# Single mutations in a minibinder against a STAS/SEC14 domain-containing protein

A phenylalanine projecting from a helix marks the binding site on the target, a STAS/SEC14 domain-containing protein from Bacteroidota. The site also holds a second phenylalanine, in a loop, and several charged side chains. A 93-residue minibinder faces it with a β-sheet. All structures and binding changes described here are computed predictions, not experimental observations.

Target sequence: MNLYKNEFKNFDGMIYLNDEKVCIIYLKQKTTAYIAVEGFVDSATVRKLMMKTVELCSKMNVKSLLVDSSKLEVLRDEDVKWILQEVYPRFKLLPLKKIAYIKPGNTFGEISMKKLIPKNTSREFKQFSCIEEAEKWTYKSFNKINSSL

Starting binder sequence: MVKEETFNVDDFKVKIVIFDDGGIYVKVYDKESKSVMFQLLIQDGQVEVRSNGKKVKDEKVRKKFLERAKKLKNTEEDIEEFGEYVAEEFKKL

The predicted pose of the binder on its target:
């Protein structure tokens, strides 16, 4: 993933993972983890991305997660199932309160990501068409991150 | 093992991804504009075909692509030949 574009440069972002197709950036000023995925990623890369995201969220007491899937081509159904079964229960054990998804620009990517937004947990998960809207929702000053405790 | 190939056919780029379990993803897009003109996803015995983002519901079309995909042997020659087949056939939709 090429992170030399200046999108998070002004927020003193810490690069936690920077591989070819995936990245994790910690935004300390916002207590937020930004993760991005592009193209097609194999199951090993999906697991690395998600488990390192859990690690970061635990280590830094991250309150919110921005998932930038705007360039995602598709996730395999087995990887979607694995994320729902193994990753989401771990998020519930953390102070993480909000997850924002930035919608893929293609149909199969969008279908994959919609499967990751279970209907009965939607109040902590929200999908957006652009990063600006996702950031506004995530950073609301009077919307307590811990209100769901 | 996942195989990912991208190559040119006429004015298009054809991207083919072959999953470890034999699933297949294909995207055909215009070289210049990057407009996505055709997508095929085969996984778990299910087939989805999209032409210019719109789902193709014709059973004969879906079966055609599925039956051709079953012949794929995952060699580079076979993958390229499959890509050329797709680039020819999607235009007929």
């Amino acid at each position: 993933m090429n992170l030399y574009k200046n999108e998070f440069k002004n927020f003193d972002g810490m690069i936690y993972l920077n591989d070819e197709k995936v990245c994790i950036i910690y935004l300390k000023q916002k207590t937020t983890a930004y993760i991005a995925v592009e193209g097609f990623v194999d199951s090993a890369t999906v697991r690395k991305l998600m488990m390192k995201t859990v690690e970061l969220c635990s280590k830094m007491n991250v309150k919110s997660l921005l998932v930038d899937s705007s360039k995602l081509e598709v996730l395999r159904d087995e990887d979607v199932k694995w994320i729902l079964q193994e990753v989401y229960p771990r998020f519930k054990l953390l102070p993480l309160k909000k997850i924002a998804y930035i919608k893929p620009g293609n149909t199969f990517g969008e279908i994959s990501m919609k499967k990751l937004i279970p209907k009965n947990t939607s109040r902590e998960f929200k999908q957006f068409s652009c990063i600006e809207e996702a950031e506004k929702w995530t950073y609301k000053s009077f919307n307590k991150i811990n209100s769901s405790l | 093992m996942v195989k990912e190939e991208t190559f040119n056919v006429d004015d298009f780029k054809v991207k083919i991804v072959i999953f470890d379990d034999g699933g297949i993803y294909v995207k055909v897009y215009d070289k210049e504009s990057k407009s996505v003109m055709f997508q095929l996803l085969i996984q778990d015995g299910q087939v989805e075909v999209r032409s210019n983002g719109k789902k193709v519901k014709d059973e004969k079309v879906r079966k055609k692509f599925l039956e051709r995909a079953k012949k794929l042997k995952n060699t580079e020659e076979d993958i390229e030949e499959f890509g050329e087949y797709v680039a020819e056939e999607f235009k007929k939709l």

Each trial makes one mutation in the parent, meaning the best design so far, and is compared with that parent.

## Trial 1: Phe19Ala

Binder Phe19, on strand 2, rests against target Phe40 and Arg76. Given Phe19Ala, the variant is expected to fall short of the parent in binding the target. It cannot be placed reliably on the site, so its contacts are unknown. A methyl group probably leaves empty the space that the ring fills.

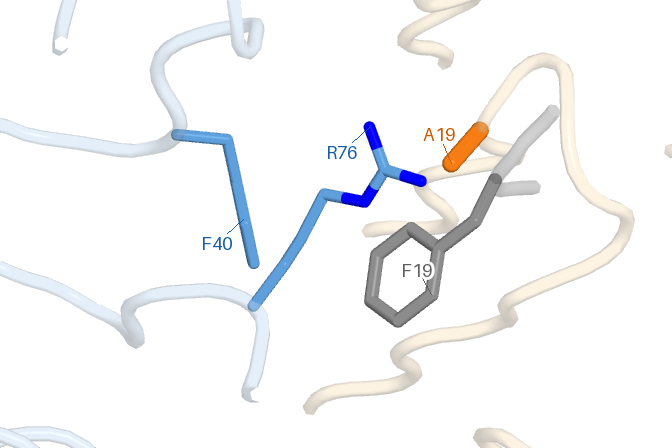
Phe19Ala beside target Phe40 and Arg76, with the old side chain in gray, the new one in orange and target residues in blue. Only one of the repeated predictions is pictured each time, with dashes for its possible hydrogen bonds; the description keeps to bonds found in a majority of the models.

## Trial 2: Phe19Gln

The same ring, next to target Phe40 and Arg76, becomes a flexible amide. The Phe19Gln variant's predicted affinity decreases. Its binding mode is again uncertain. Glutamine reaches further than alanine, but a polar chain is likely a poor substitute for an aromatic face.

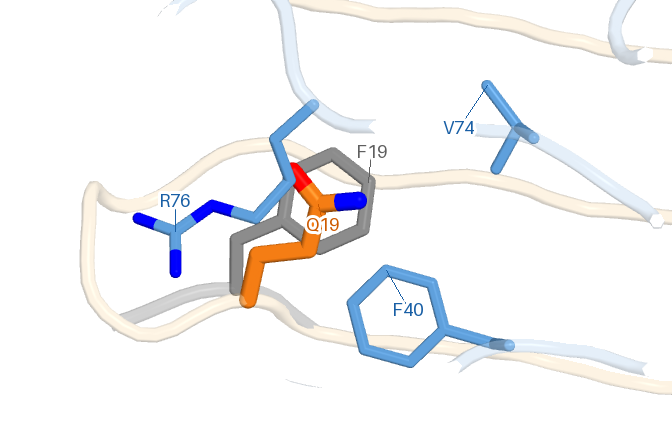
Phe19Gln, superposed on the parent's pose, with target Phe40, Val74 and Arg76.

## Trial 3: Gln39Asp

Binder Gln39, on strand 4, lies against target Phe108, the helical phenylalanine. In the Gln39Asp variant, the modelled association is stronger than in the parent, and the mutation is carried forward.

Asp39 still touches target Phe108. Elsewhere, binder Lys15 now meets target Glu73 in a salt bridge, while binder Tyr25 loses its hydrogen bond to that glutamate. The gain may come from this rearrangement, since the mutated residue keeps the same partner.

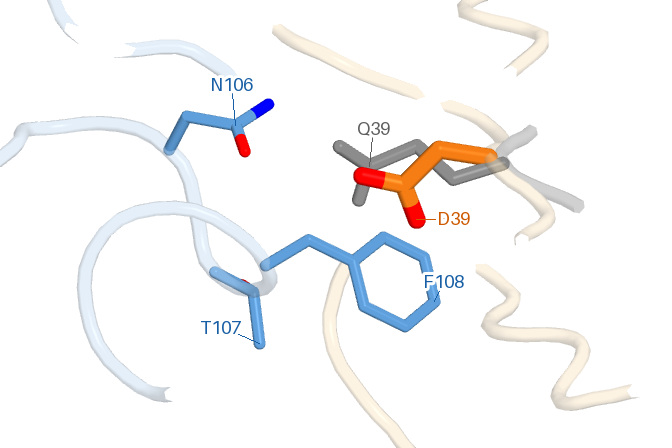
Gln39Asp with target Asn106, Thr107 and Phe108.

## Trial 4: Phe19Asp

A short, acidic side chain replaces binder Phe19, the neighbor of target Phe40 and Arg76. For the Phe19Asp variant, predicted binding deteriorates sharply. No dependable complex emerges. Aspartate could in principle pair with the arginine, but that possibility apparently does not make up for losing the ring.

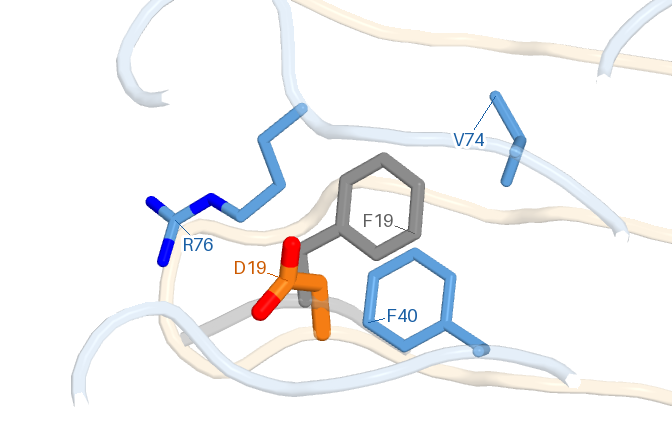
Phe19Asp with target Phe40, Val74 and Arg76.

## Trial 5: Asp20Glu

In the current parent, binder loop residue Asp20 forms a salt bridge with target Arg76. Given Asp20Glu, the variant is expected to surpass the parent by a wide margin, and it becomes the new parent.

Glu20 gives up the salt bridge and only grazes target Asp42 and Ser43. These contacts do not explain so large a gain. Binder Asp21 also pairs with that arginine, which may make the lost bridge dispensable.

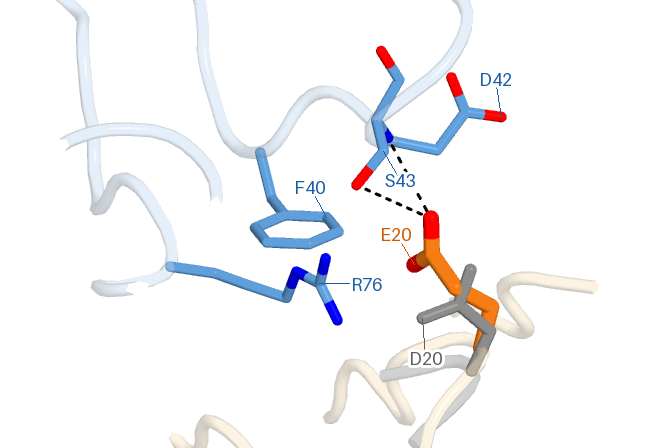
Asp20Glu with target Phe40, Asp42, Ser43 and Arg76.

## Trial 6: Glu4Phe

Binder Glu4, on strand 1, makes a salt bridge with target Lys21. The Glu4Phe variant's computed affinity drops steeply. Its position on the target is unresolved. Phenylalanine cannot replace the charge pairing, which suggests that this part of the site is better served by an acid than by added hydrophobic bulk.

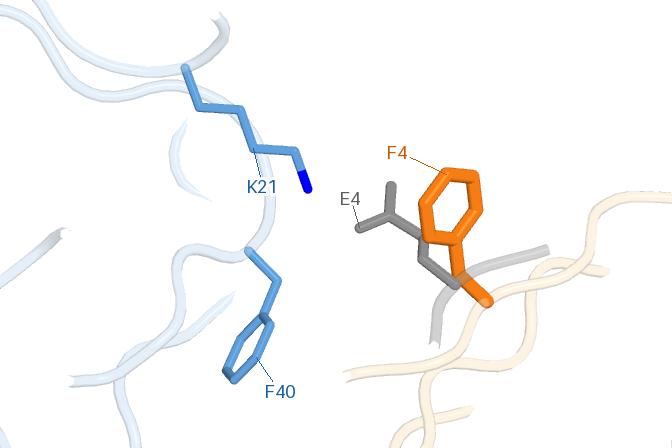
Glu4Phe with target Lys21 and Phe40.

## Trial 7: Tyr25Thr

Binder Tyr25, on strand 3, sits against target Glu73, Val74 and Phe108. In the Tyr25Thr variant, the interaction is predicted to be much weaker than in the parent. No trustworthy arrangement of the two proteins is found. Threonine retains a hydroxyl and suits a β-strand, but it is probably too short to span these target residues.

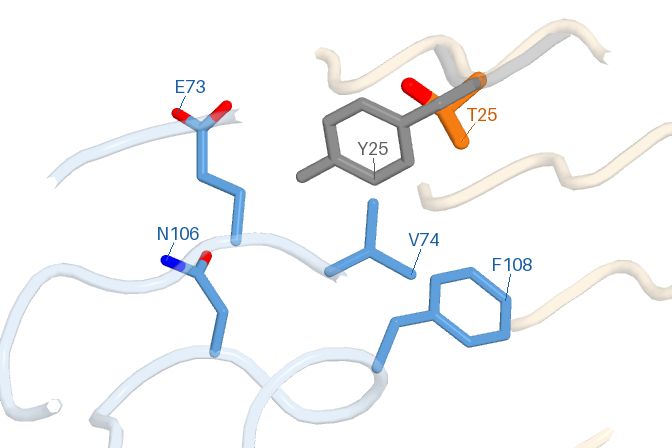
Tyr25Thr, overlaid on the parent's pose, with target Glu73, Val74, Asn106 and Phe108.

## Trial 8: Tyr25Asp

Aspartate now takes the place of the tyrosine that contacts target Glu73, Val74 and Phe108. For the Tyr25Asp variant, modelled binding worsens greatly. This variant also lacks a well-defined placement. Loss of the ring is the likely common cause, and a negative charge near target Glu73 may add repulsion.

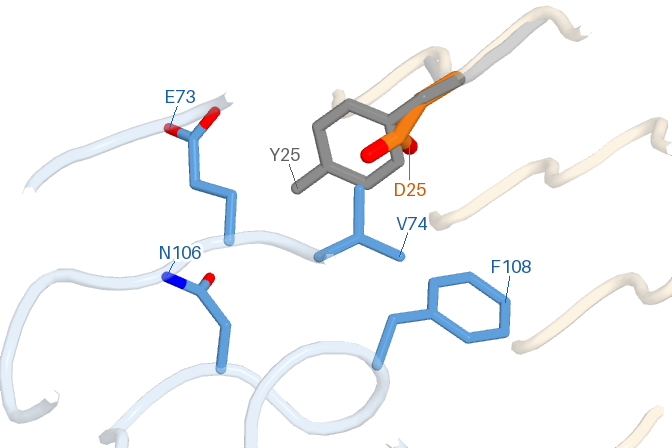
Tyr25Asp, superposed on the parent's pose, with target Glu73, Val74, Asn106 and Phe108.

## Trial 9: Lys27Arg

Binder Lys27, also on strand 3, forms a salt bridge with target Glu73. Given Lys27Arg, the variant is expected to fall far short of the parent. The complex is too uncertain for contacts to be read. Because the charge is conserved, shape may be responsible: the broad guanidinium group might not fit where lysine's compact amine does.

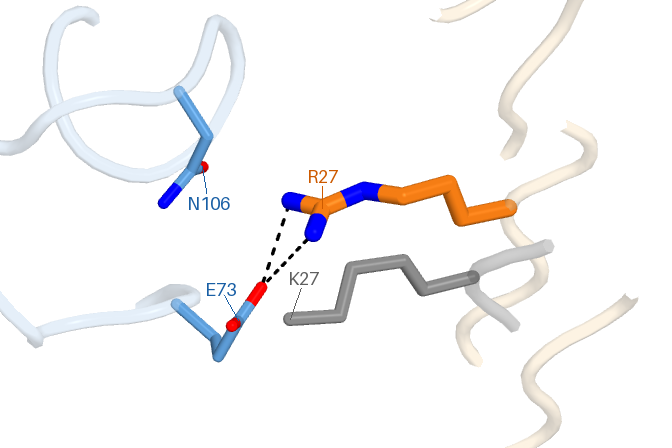
Lys27Arg with target Glu73 and Asn106.

## Trial 10: Asp21Gly

Binder loop residue Asp21 is salt-bridged to target Arg76. The Asp21Gly variant's predicted affinity declines.

Gly21 has no persistent contact with the target. Binder Glu20 gains a backbone hydrogen bond with target Arg76, and binder Asp44 is no longer close to the like-charged target Glu78. These seemingly helpful changes are probably outweighed by the lost salt bridge, and glycine may also loosen the loop.

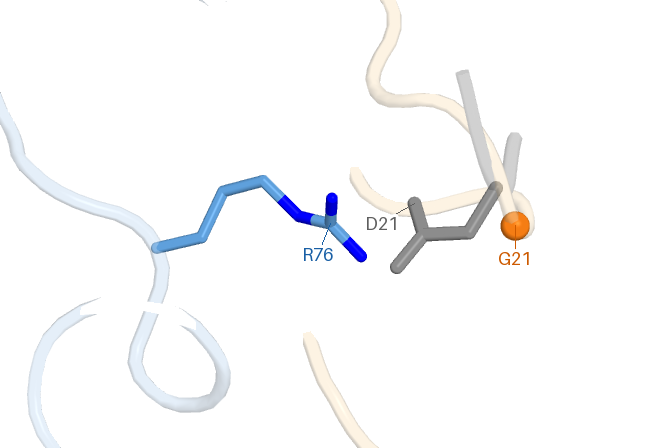
Asp21Gly with target Arg76.

## Trial 11: Arg50Phe

Binder Arg50, on strand 5, leans on target Thr107 and Phe108. In the Arg50Phe variant, the computed association is stronger than in the parent, and the mutation is kept.

Phe50 retains both partners and also reaches target Ile111. Binder Phe19 gains contact with target Val74, and binder Asp39 forms a hydrogen bond to target Thr107. This helical patch is largely nonpolar, so a ring plausibly covers it better than a charged chain and lets the sheet settle more closely.

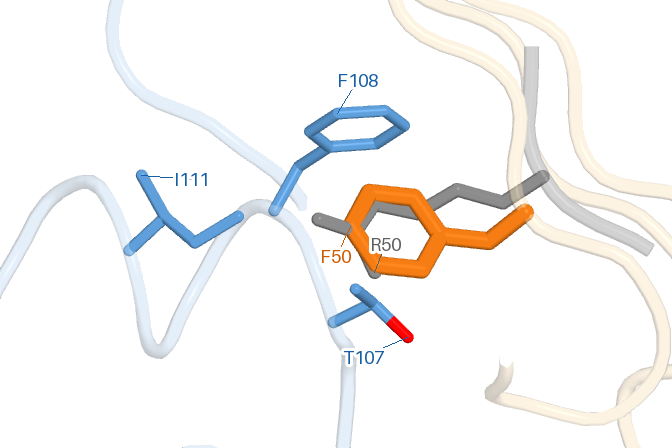
Arg50Phe with target Thr107, Phe108 and Ile111.

## Trial 12: Glu48Met

Binder Glu48, on the same strand, touches target Phe108. For the Glu48Met variant, predicted binding persists essentially unchanged, so the parent keeps Glu48. Methionine touches the same ring and finds no new partner. The contact may depend mainly on the aliphatic stem that both side chains share.

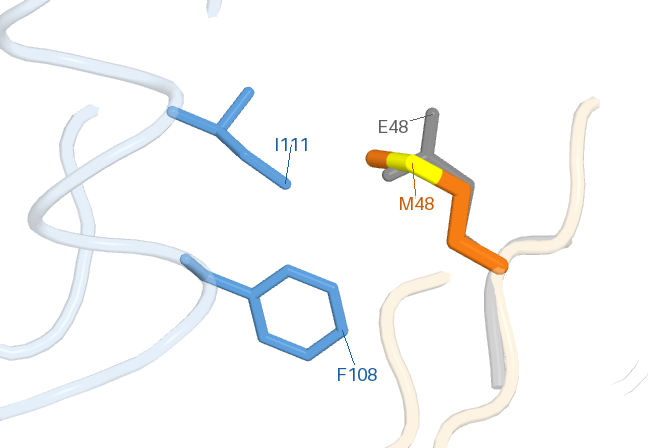
Glu48Met with target Phe108 and Ile111.

## Trial 13: Tyr25Val

A small, branched hydrophobic residue replaces binder Tyr25, which adjoins target Glu73, Val74 and Phe108. Given Tyr25Val, the variant is expected to bind far less well than the parent.

Val25 contacts target Phe40 and none of the tyrosine's partners. Binder Val2 loses its contact with target Phe40, and binder Lys15 loses both packing and its salt bridge with target Glu73. Together with the threonine and aspartate results, this suggests that the position needs the reach of a large ring, and that hydrophobicity alone is insufficient.

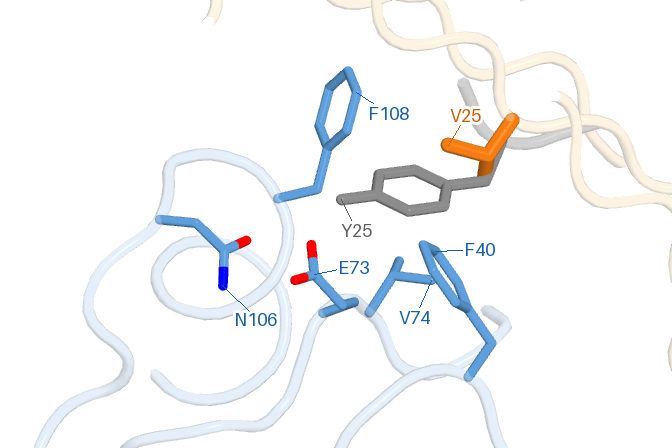
Tyr25Val with target Phe40, Glu73, Val74, Asn106 and Phe108.

## Trial 14: Val17Met

Binder Val17, on strand 2, rests on target Phe40. The Val17Met variant's modelled affinity decreases greatly.

Met17 still meets that phenylalanine, and binder Tyr25 regains its hydrogen bond to target Glu73, so the contacts do not account for the loss. Possibly the longer, more flexible chain fits less well in a space suited to valine.

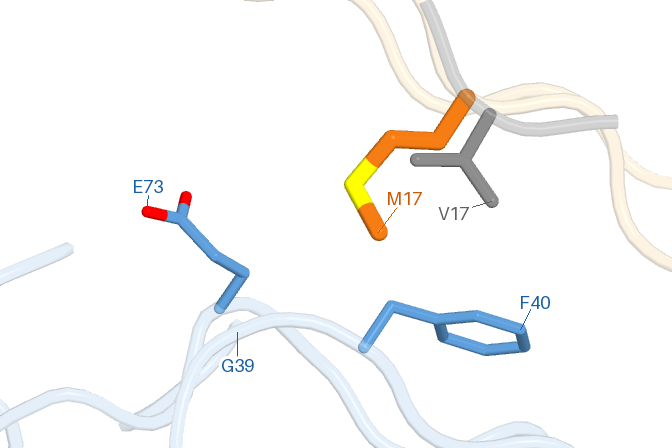
Val17Met with target Gly39, Phe40 and Glu73.

## Trial 15: Gln43Pro

Binder Gln43, on strand 4, lies against target Asp77 and hydrogen-bonds to both its backbone and its side chain. In the Gln43Pro variant, the interaction is predicted to be much weaker than in the parent.

Pro43 makes no lasting contact with the target. Binder Asp44 is no longer near target Asp77 and Glu78, but relief from those like charges does not compensate. Proline cannot donate hydrogen bonds and may distort the strand, so this edge of the interface probably lifts away.

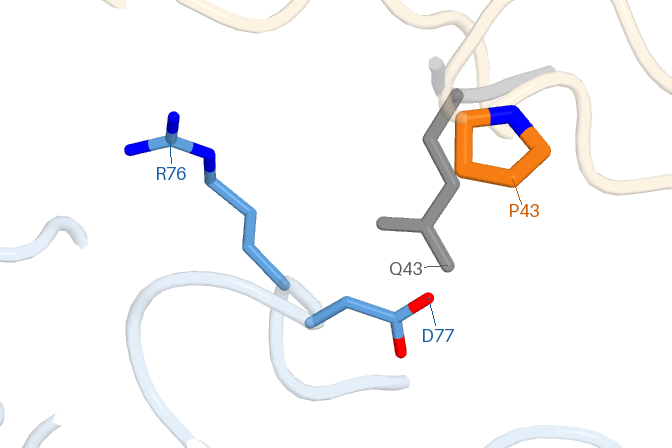
Gln43Pro with target Arg76 and Asp77.

## Trial 16: Phe19Leu

In the current parent, binder Phe19 contacts target Phe40, Val74 and Arg76. For the Phe19Leu variant, computed binding deteriorates severely.

Of those partners, Leu19 keeps only Phe40. Binder Tyr25 gains a hydrogen bond to target Glu73, while binder Glu20 comes near the like-charged target Asp79. Leucine is hydrophobic but smaller and not flat. As with alanine, glutamine and aspartate, the likely deficit is a broad aromatic surface.

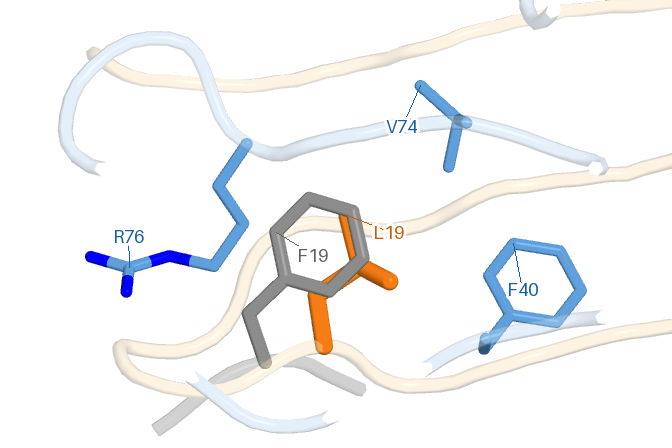
Phe19Leu with target Phe40, Val74 and Arg76.

## The best design

The best design carries Asp20Glu, Gln39Asp and Arg50Phe. It is predicted to bind far better than the starting design, and its interface is modelled with confidence.

Final binder sequence: MVKEETFNVDDFKVKIVIFEDGGIYVKVYDKESKSVMFDLLIQDGQVEVFSNGKKVKDEKVRKKFLERAKKLKNTEEDIEEFGEYVAEEFKKL

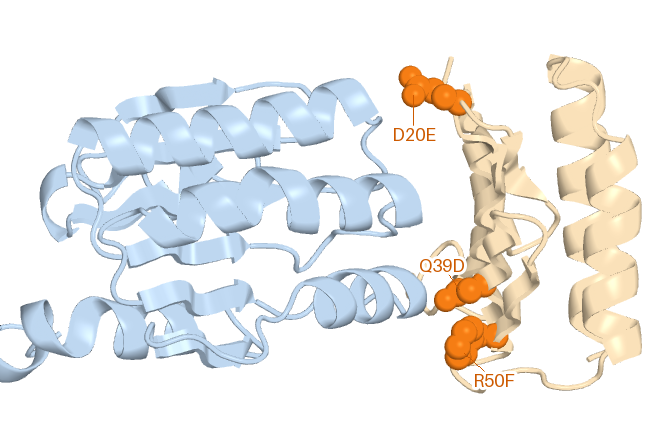
The whole final complex, with the target in pale blue, the binder in pale orange and the side chains that differ from the start as orange spheres.

## What the target wants from a binder

The predictions favor an aromatic core on the binder's sheet. Phe19 covers target Phe40, Val74 and Arg76, Tyr25 spans target Glu73, Val74 and Phe108, and Phe50 covers target Thr107, Phe108 and Ile111. Beside target Phe40, compact valine is preferred to methionine at binder position 17. Binder Val2 and Leu41 add nonpolar contacts but remain untested, and binder position 48 accepts glutamate or methionine.

Around this core, the predictions favor matched polar partners: binder Glu4 for target Lys21, binder Asp21 for target Arg76, binder Lys27 for target Glu73 (which binder Lys15 also pairs with), and binder Gln43 for target Asp77. They also favor aspartate at binder position 39, near target Thr107, and glutamate at binder position 20, although the reason for the latter is unclear.

The changes they disfavor are smaller, nonaromatic residues at binder positions 19 and 25, loss of the acids at 4 and 21, and proline at 43. Even conservative exchanges call for caution, since arginine at 27 and leucine at 19 each carry a large predicted cost.